Target, a bacterial thioesterase domain-containing protein: MEHPYAELIGFHFEEQRPGYSRCVLEVGDKHRNPHGVTHGAVLYALADTGMGAALYPTLEPGQMCATIQITMNYFKPVVSGVVTCTTEVVNRGKTVAHLESRLFAGELLVATANGNYSIFTPRGSAS

Starting design, a 65-residue minibinder: SERLLHQMERSAQFLGARELAEQLRQARAMYPGLNPDERKRVVEEARGRMRAYMEANGMKFSFED

Predicted structure:
Amino acid sequence: MEHPYAELIGFHFEEQRPGYSRCVLEVGDKHRNPHGVTHGAVLYALADTGMGAALYPTLEPGQMCATIQITMNYFKPVVSGVVTCTTEVVNRGKTVAHLESRLFAGELLVATANGNYSIFTPRGSAS
Amino acid sequence: SERLLHQMERSAQFLGARELAEQLRQARAMYPGLNPDERKRVVEEARGRMRAYMEANGMKFSFED
């Protein structure tokens, strides 16, 4: 598997299908801020990647997608253990998709995310 | 089906499984020209390859026709 960012951060996929994904990460020292809490950017990376993983298999031939926005909502600090991020495509329109992610430390909901992605068919490379 | 082949192709692309993605693309490209028995065989082989890749990487296989 050639996924450099997943290797860098240390997350992996447990499930991917059209409209759904599950990503996991075991929190280690490299993920913690100076106060010993998992950096919010780590949880963002799970949500961002999870949304891409859920949406990409829904694309028709020639289609691409791009993030318009992702909003993170952080509820609880995460110090250790495994974080699981589940993502669903909530509404898959012709040109815009809406996605929602839920992040858990064990059974504890620690964050949510919502995001909107554009869906488009690029014309061939101009350059 | 052809849709299933494409969904698996897109998943493989996202996962960085470049060789698998190309194999799935080729299967999808041939699919319209195949008879029903060949289509069934091609899809079954593609599902098997995708399943093997996903399980080897700790993933649950969950693509359905």

The site on the target comprised a helical face (Thr49 to Pro57), the loop after it, a strand (Phe13 to Arg17) with neighbouring Pro18, and the N-terminus. The binder laid its first helix across this surface and ran its tail along the strand. All structures and binding outcomes here were computational estimates, and none was measured. Each round was compared with the reference, the best design up to that point. Residues below are the binder's unless marked as the target's.

## Round 1

Arg10Ile, Arg18Ile, Arg28Asn and Asn57Gln came together. Arg10 had rested on target Tyr56, Pro57 and Leu59 and hydrogen-bonded to the loop's backbone, while Arg18 had paired with target Glu2. Arg28 had grazed target Pro61, and Asn57 had met target Met1.

The set was predicted to make a much looser binder. Isoleucine cannot supply arginine's polar contacts, and the hydrogen bonds and salt bridge vanished, though no single substitution could be blamed.

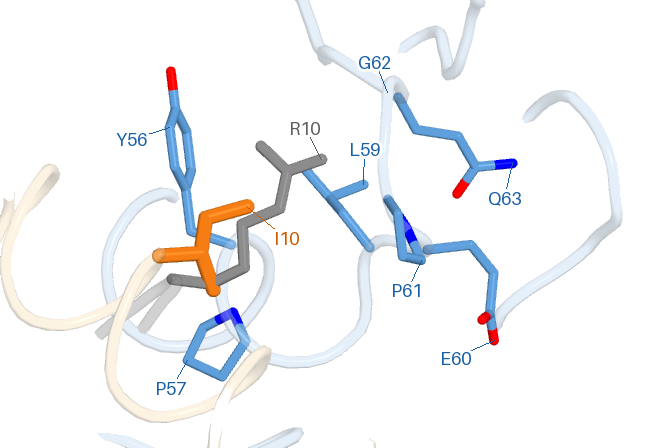
Arg10Ile beside target Tyr56, Pro57 and Leu59 to Gln63, with the old side chain gray, the new one orange and target residues blue. Each close-up shows one of several predicted models, with close polar atoms joined by dashes; the text follows the consensus of the predictions, so the two can differ.

## Round 2

Arg47Met changed a third-helix residue with no lasting target contact. It appeared to boost predicted binding and was kept. Met47 also stayed off the target. Lys60 newly leaned on target Glu15, but the contacts did not clearly explain the gain.

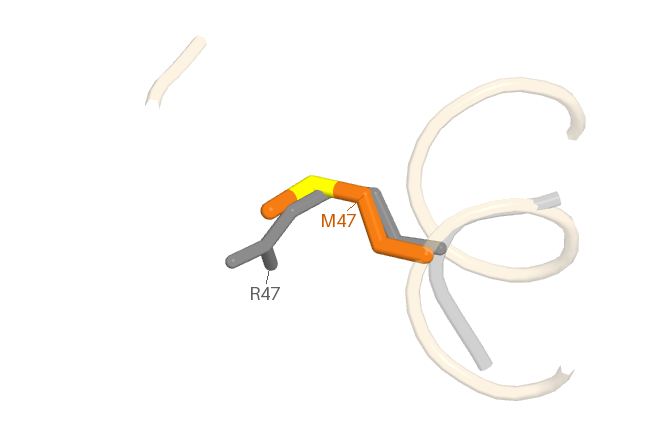
Arg47Met, with no target residue near enough to draw.

## Round 3

Val42Leu enlarged another third-helix residue outside the interface. The change was neutral for computed binding and was not kept. Leu42 likewise stayed clear of the target, and Lys60 lost its packing on target Glu15 at no evident cost.

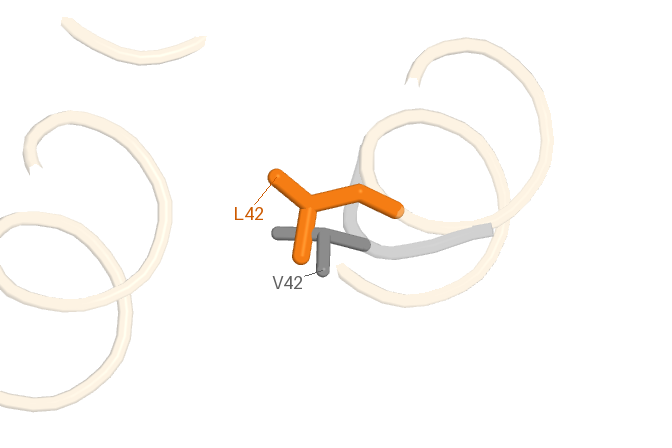
Val42Leu, with no target residue in range.

## Round 4

Lys60Ile altered a tail residue that lay against target Glu15 and shared a backbone hydrogen bond with target Glu14. Swapped into the reference, it left predicted binding about the same and was set aside. Both contacts survived, suggesting that neither needed lysine's charge.

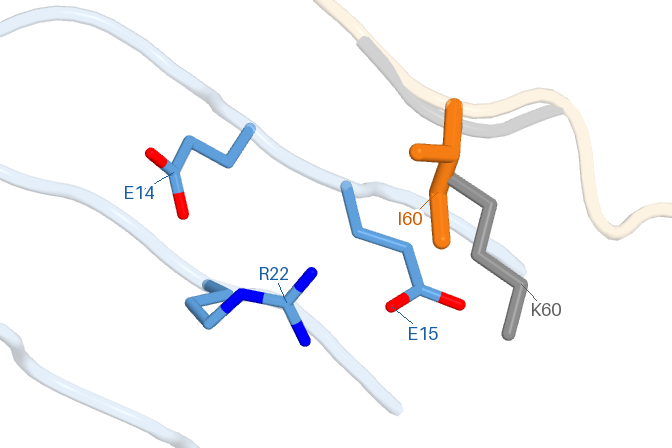
Lys60Ile beside target Glu14, Glu15 and Arg22.

## Round 5

Ser11Asn replaced a first-helix serine hydrogen-bonded to target Gln16. The modelled result was a far looser binder. Asn11 bonded to that residue's backbone and pressed against it and target Pro57, while Phe63 left target Arg17. The larger side chain may have fitted poorly despite its added contacts.

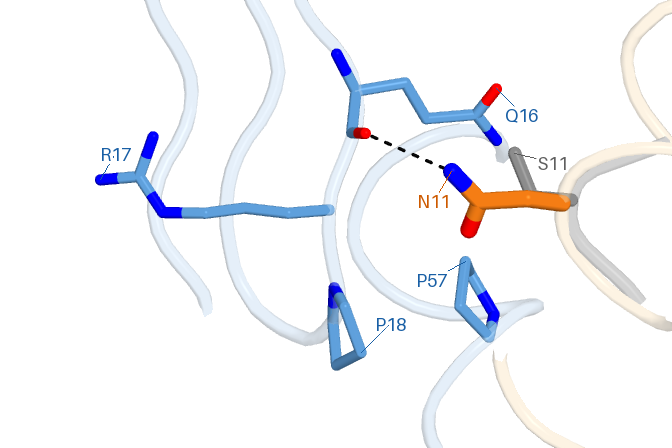
Ser11Asn among target Gln16, Arg17, Pro18 and Pro57.

## Round 6

Phe14Met removed a first-helix ring seated between target Phe13 and the target helix at Gly52, Ala53 and Tyr56. It appeared to compromise predicted binding severely. Met14 kept those helix contacts but lost target Phe13, so the flat ring probably bridged helix and strand better than a flexible chain could.

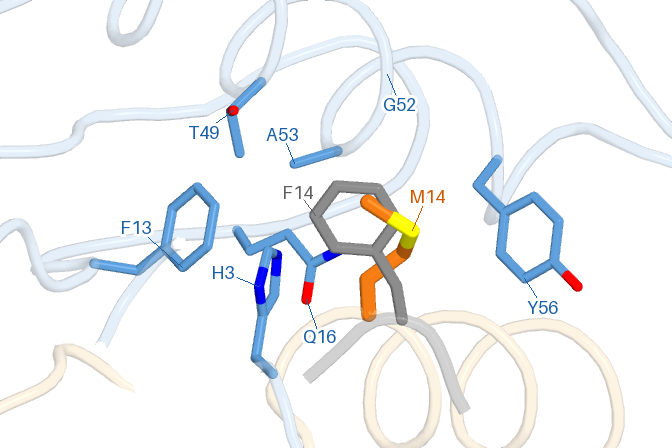
Phe14Met amid target Phe13, Thr49, Gly52, Ala53 and Tyr56.

## Round 7

His6Asn changed a first-helix residue lying against target Glu60 and Pro61. The change helped computed binding and joined the reference. Asn6 retained target Pro61 and hydrogen-bonded to the backbone of target Leu59, and Arg28 also settled onto that proline. A short amide plausibly suited the loop's exposed backbone.

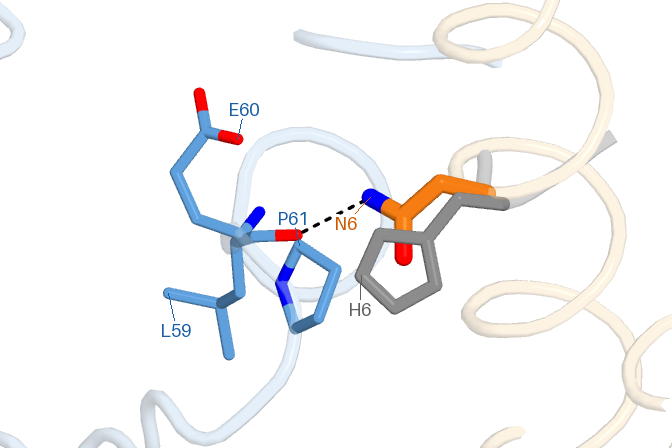
His6Asn beside target Leu59, Glu60 and Pro61.

## Round 8

Asn6Gln, Ser11Asp, Leu15Ala and Arg28Lys were combined. Asn6 and Arg28 had held the target loop around Pro61, Ser11 had bonded to target Gln16, and Leu15 had covered target Phe13 and Gln16.

Placed in the reference, they greatly impaired predicted binding. No reliable bound arrangement emerged, so the loss could not be traced to particular contacts.

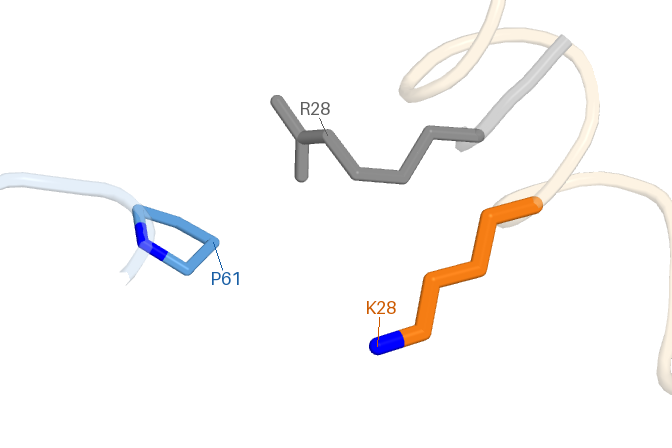
Arg28Lys near target Pro61, with the variant overlaid on the earlier design's pose.

## Round 9

Glu2Leu, Gln13Glu, Met30Ala and Tyr53Glu came together. Gln13 had brushed target Tyr56, while the others had no stable target contact in the reference.

The set was expected to give a tighter binder, and all four were carried forward. Glu13 hydrogen-bonded to target Tyr56, Glu53 grazed target Met1, and Leu2 and Ala30 stayed off the interface. The backbones of Leu15 and Gly16 also bonded to that of target Glu2. These new bonds may explain the gain, but no substitution was tested alone.

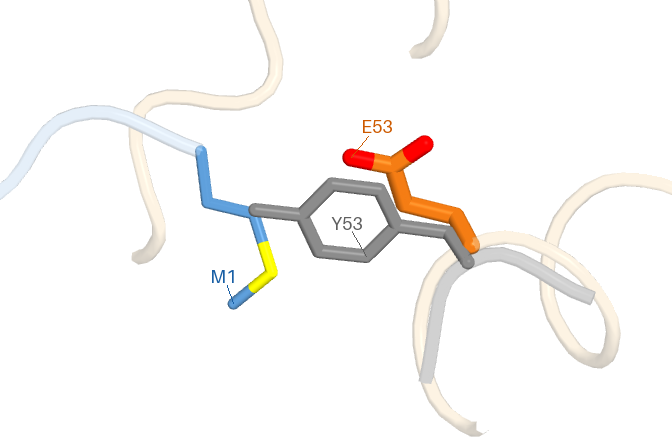
Tyr53Glu near target Met1.

## Round 10

Arg18Lys exchanged the second-helix residue salt-bridged to target Glu2. It appeared neutral in the prediction, and the reference stood. Lys18 kept the bridge, suggesting that either positive side chain could serve.

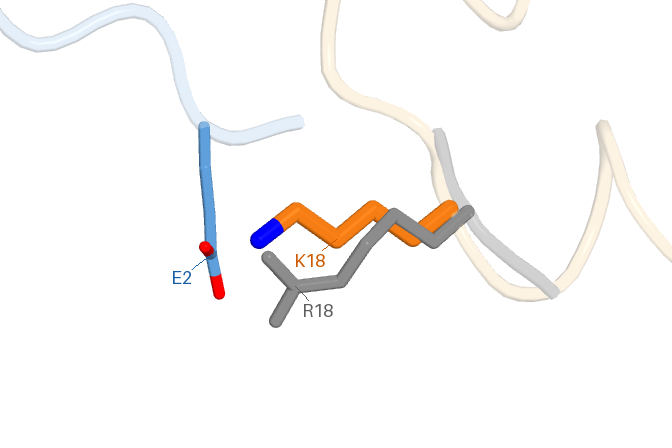
Arg18Lys beside target Glu2.

## Round 11

Leu15Ala shortened the residue ending the first helix, which had covered target Met1, Phe13 and Gln16 and bonded to the backbone of target Glu2. The change badly hurt modelled binding. Ala15 only skimmed target His3, its methyl group presumably too small to fill the space leucine left.

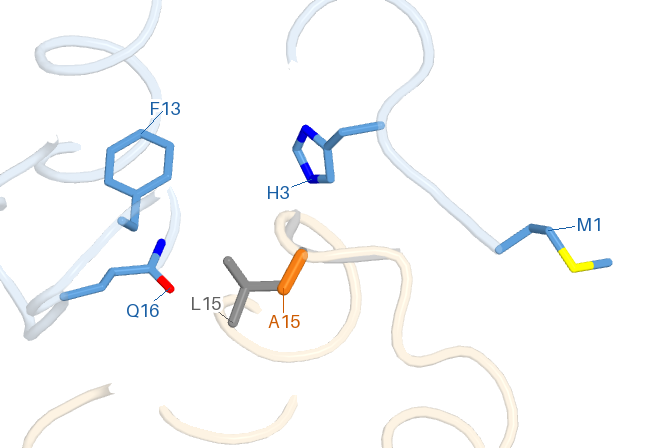
Leu15Ala among target Met1, His3, Phe13 and Gln16.

## Round 12

Ser11Tyr put an aromatic ring where serine had bonded to target Gln16. Introduced into the reference, it sharply impaired predicted binding, and the binder could not be placed with confidence. As with asparagine, limited room was a likely cause.

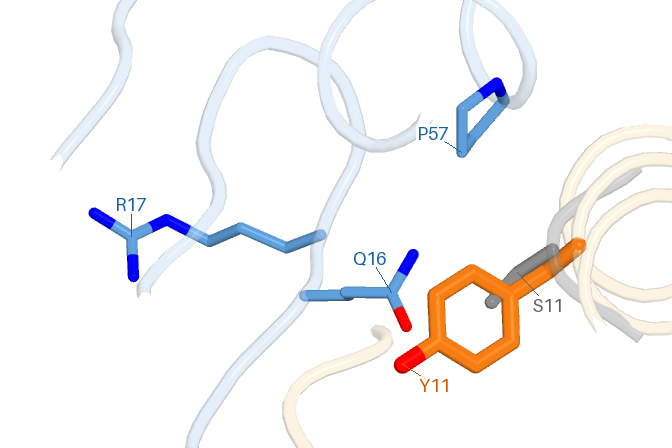
Ser11Tyr beside target Gln16, Arg17 and Pro57.

## Round 13

Leu15Phe, Arg18Leu, Gly58Thr and Ser62Asn were combined. Leu15 had occupied the patch around target Phe13, and Arg18 had paired with target Glu2. In the tail, Gly58 had skimmed the target strand and Ser62 had bonded to target Glu15.

The computed result was a much looser binder with no dependable pose. Leucine could not form the salt bridge, but each substitution's share remained unknown.

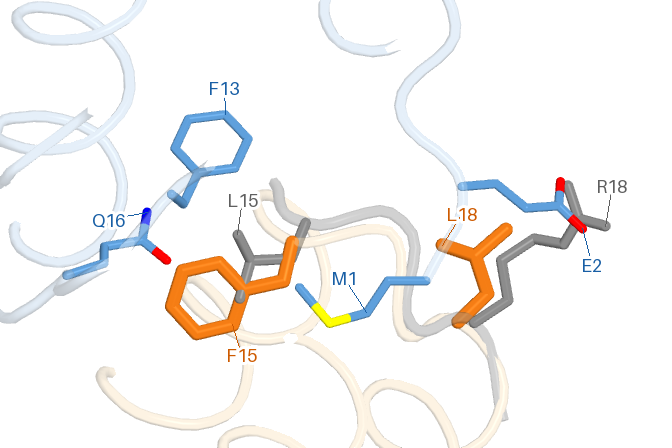
Leu15Phe and Arg18Leu near target Met1, Glu2, Phe13 and Gln16, with the variant overlaid on the earlier design's pose.

## Round 14

Phe14Val put a small branched residue where the ring had touched target Phe13, Gly52, Ala53 and Tyr56. It appeared to compromise predicted binding. Val14 reached only the last two, probably leaving the pocket underfilled.

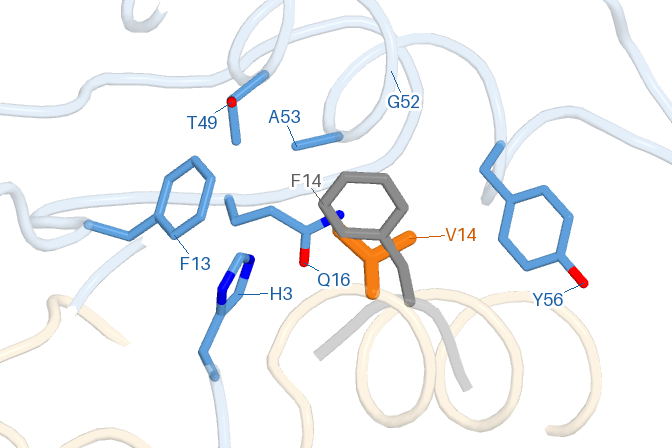
Phe14Val amid target Phe13, Gly52, Ala53 and Tyr56.

## Round 15

Asn6Glu, Leu15Phe, Ala17Ser and Ser62Leu came together. Asn6 and Ser62 had hydrogen-bonded to target Leu59 and Glu15 respectively. Leu15 had covered target Met1, Phe13 and Gln16, and Ala17 had brushed that methionine.

The changes greatly hurt computed binding. Phe15 and Ser17 kept their predecessors' partners, but Glu6 and Leu62 only packed against the target, and Glu13 lost its bond to target Tyr56. The missing hydrogen bonds may have contributed, although the effects could not be separated.

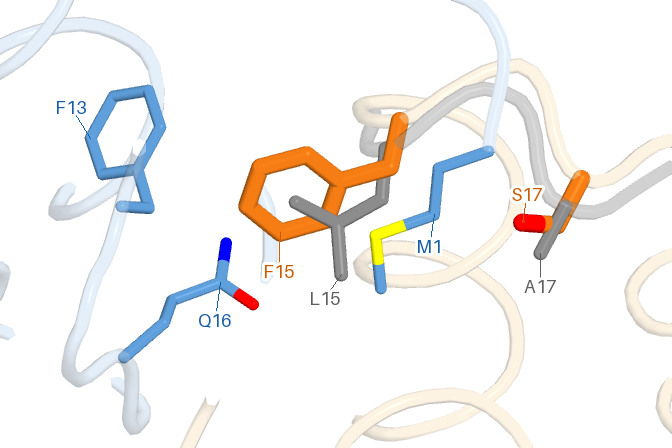
Leu15Phe and Ala17Ser near target Met1, Phe13 and Gln16.

## Round 16

Phe14Ile again replaced the ring spanning the target's helix and strand. Swapped into the reference, it strongly impaired predicted binding. Ile14 touched only target Ala53 and Tyr56, suggesting that hydrophobicity could not replace the ring's shape. The contacts did not clearly explain why it fared worse than valine.

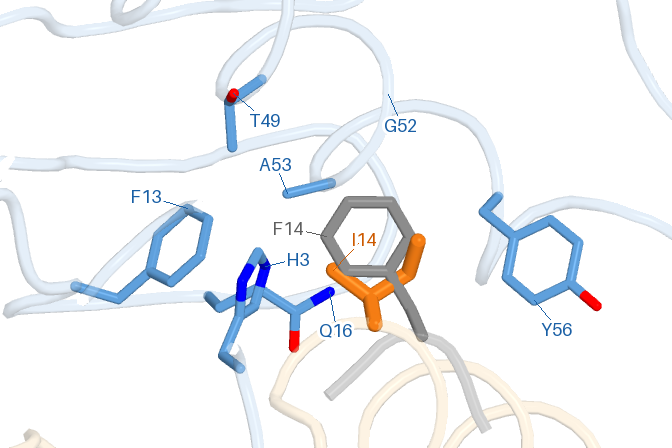
Phe14Ile amid target Phe13, Gly52, Ala53 and Tyr56.

## Round 17

Leu15Phe, now alone, enlarged the residue covering target Met1, Phe13 and Gln16. It was predicted to make a looser binder. Phe15 kept those partners, but Phe14 lost target Phe13, and Gly16 and Arg18 lost their bonds to target Glu2. The extra bulk probably displaced its neighbours.

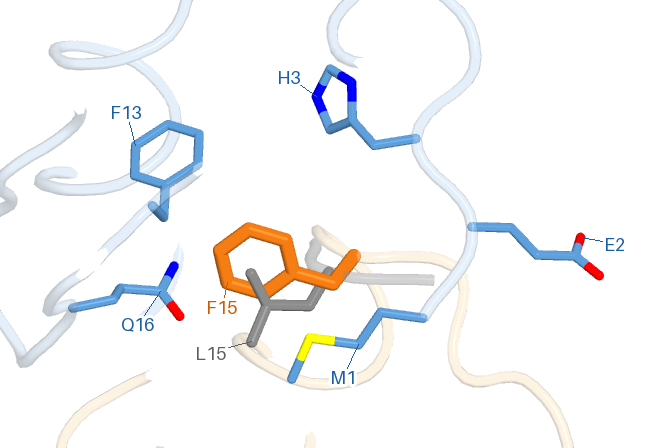
Leu15Phe among target Met1, Glu2, His3, Phe13 and Gln16.

## Round 18

Arg10Lys, Glu13Pro, Glu53Asp and Phe63Tyr were combined. Arg10 had lain across target Tyr56, Pro57 and Leu59, and Glu13 had bonded to that tyrosine. Glu53 had grazed target Met1, and Phe63 had rested on target Arg17 and Pro18.

The set appeared to compromise modelled binding heavily. Lys10 lost target Pro57, Pro13 lost the hydrogen bond, Asp53 made no lasting contact, and Tyr63 kept only target Pro18. Proline, lacking a backbone amide hydrogen, may have distorted the first helix, but it was not tested alone.

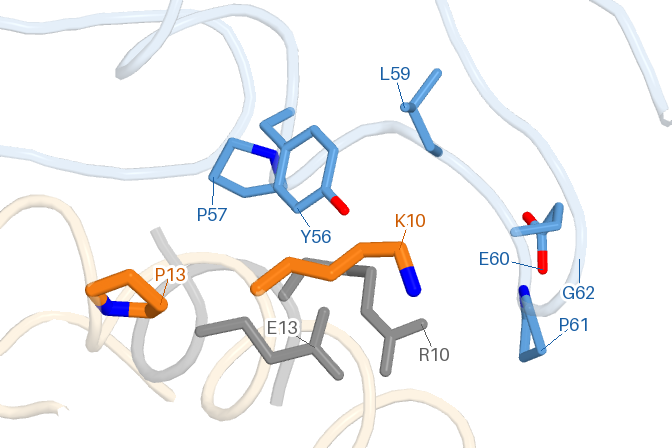
Arg10Lys and Glu13Pro beside target Tyr56, Pro57 and Leu59 to Gly62.

## What the predictions favored

The best design came from round 9 and was predicted to bind far better than the start. It carried Glu2Leu, His6Asn, Gln13Glu, Met30Ala, Arg47Met and Tyr53Glu.

Final design: SLRLLNQMERSAEFLGARELAEQLRQARAAYPGLNPDERKRVVEEAMGRMRAEMEANGMKFSFED

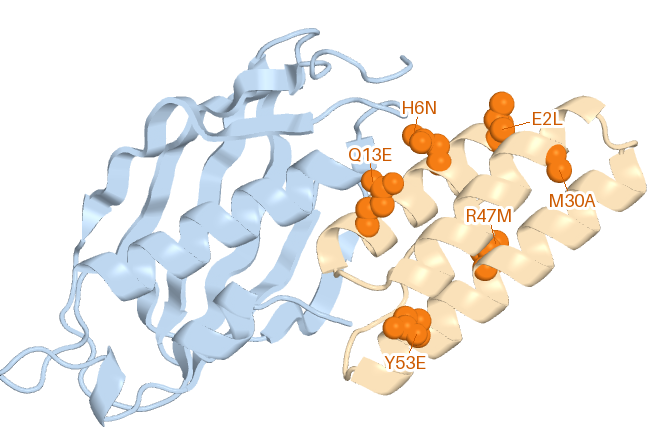
The final complex, with the target pale blue, the binder pale orange and side chains that differ from the start as orange spheres.

The predictions favored a closely fitted first helix. Position 14 called for phenylalanine bridging target Phe13 and the target helix, position 15 for a medium-sized leucine, and position 11 for a small serine bonding to target Gln16.

Around this core they favored asparagine at position 6 against the target loop, and accepted arginine or lysine at 18 opposite target Glu2. The best design also had Arg10 and Glu13 at target Tyr56, and Ser62 and Phe63 along the target strand, although these were only varied in groups. Position 60, bonded through its backbone, tolerated isoleucine, and Met47 helped without touching the target.

The predictions argued against larger residues at 11, aliphatic replacements at 14, and either shrinking or enlarging 15. Less certainly, they discouraged stripping the surrounding polar bonds or putting proline in the binding helix.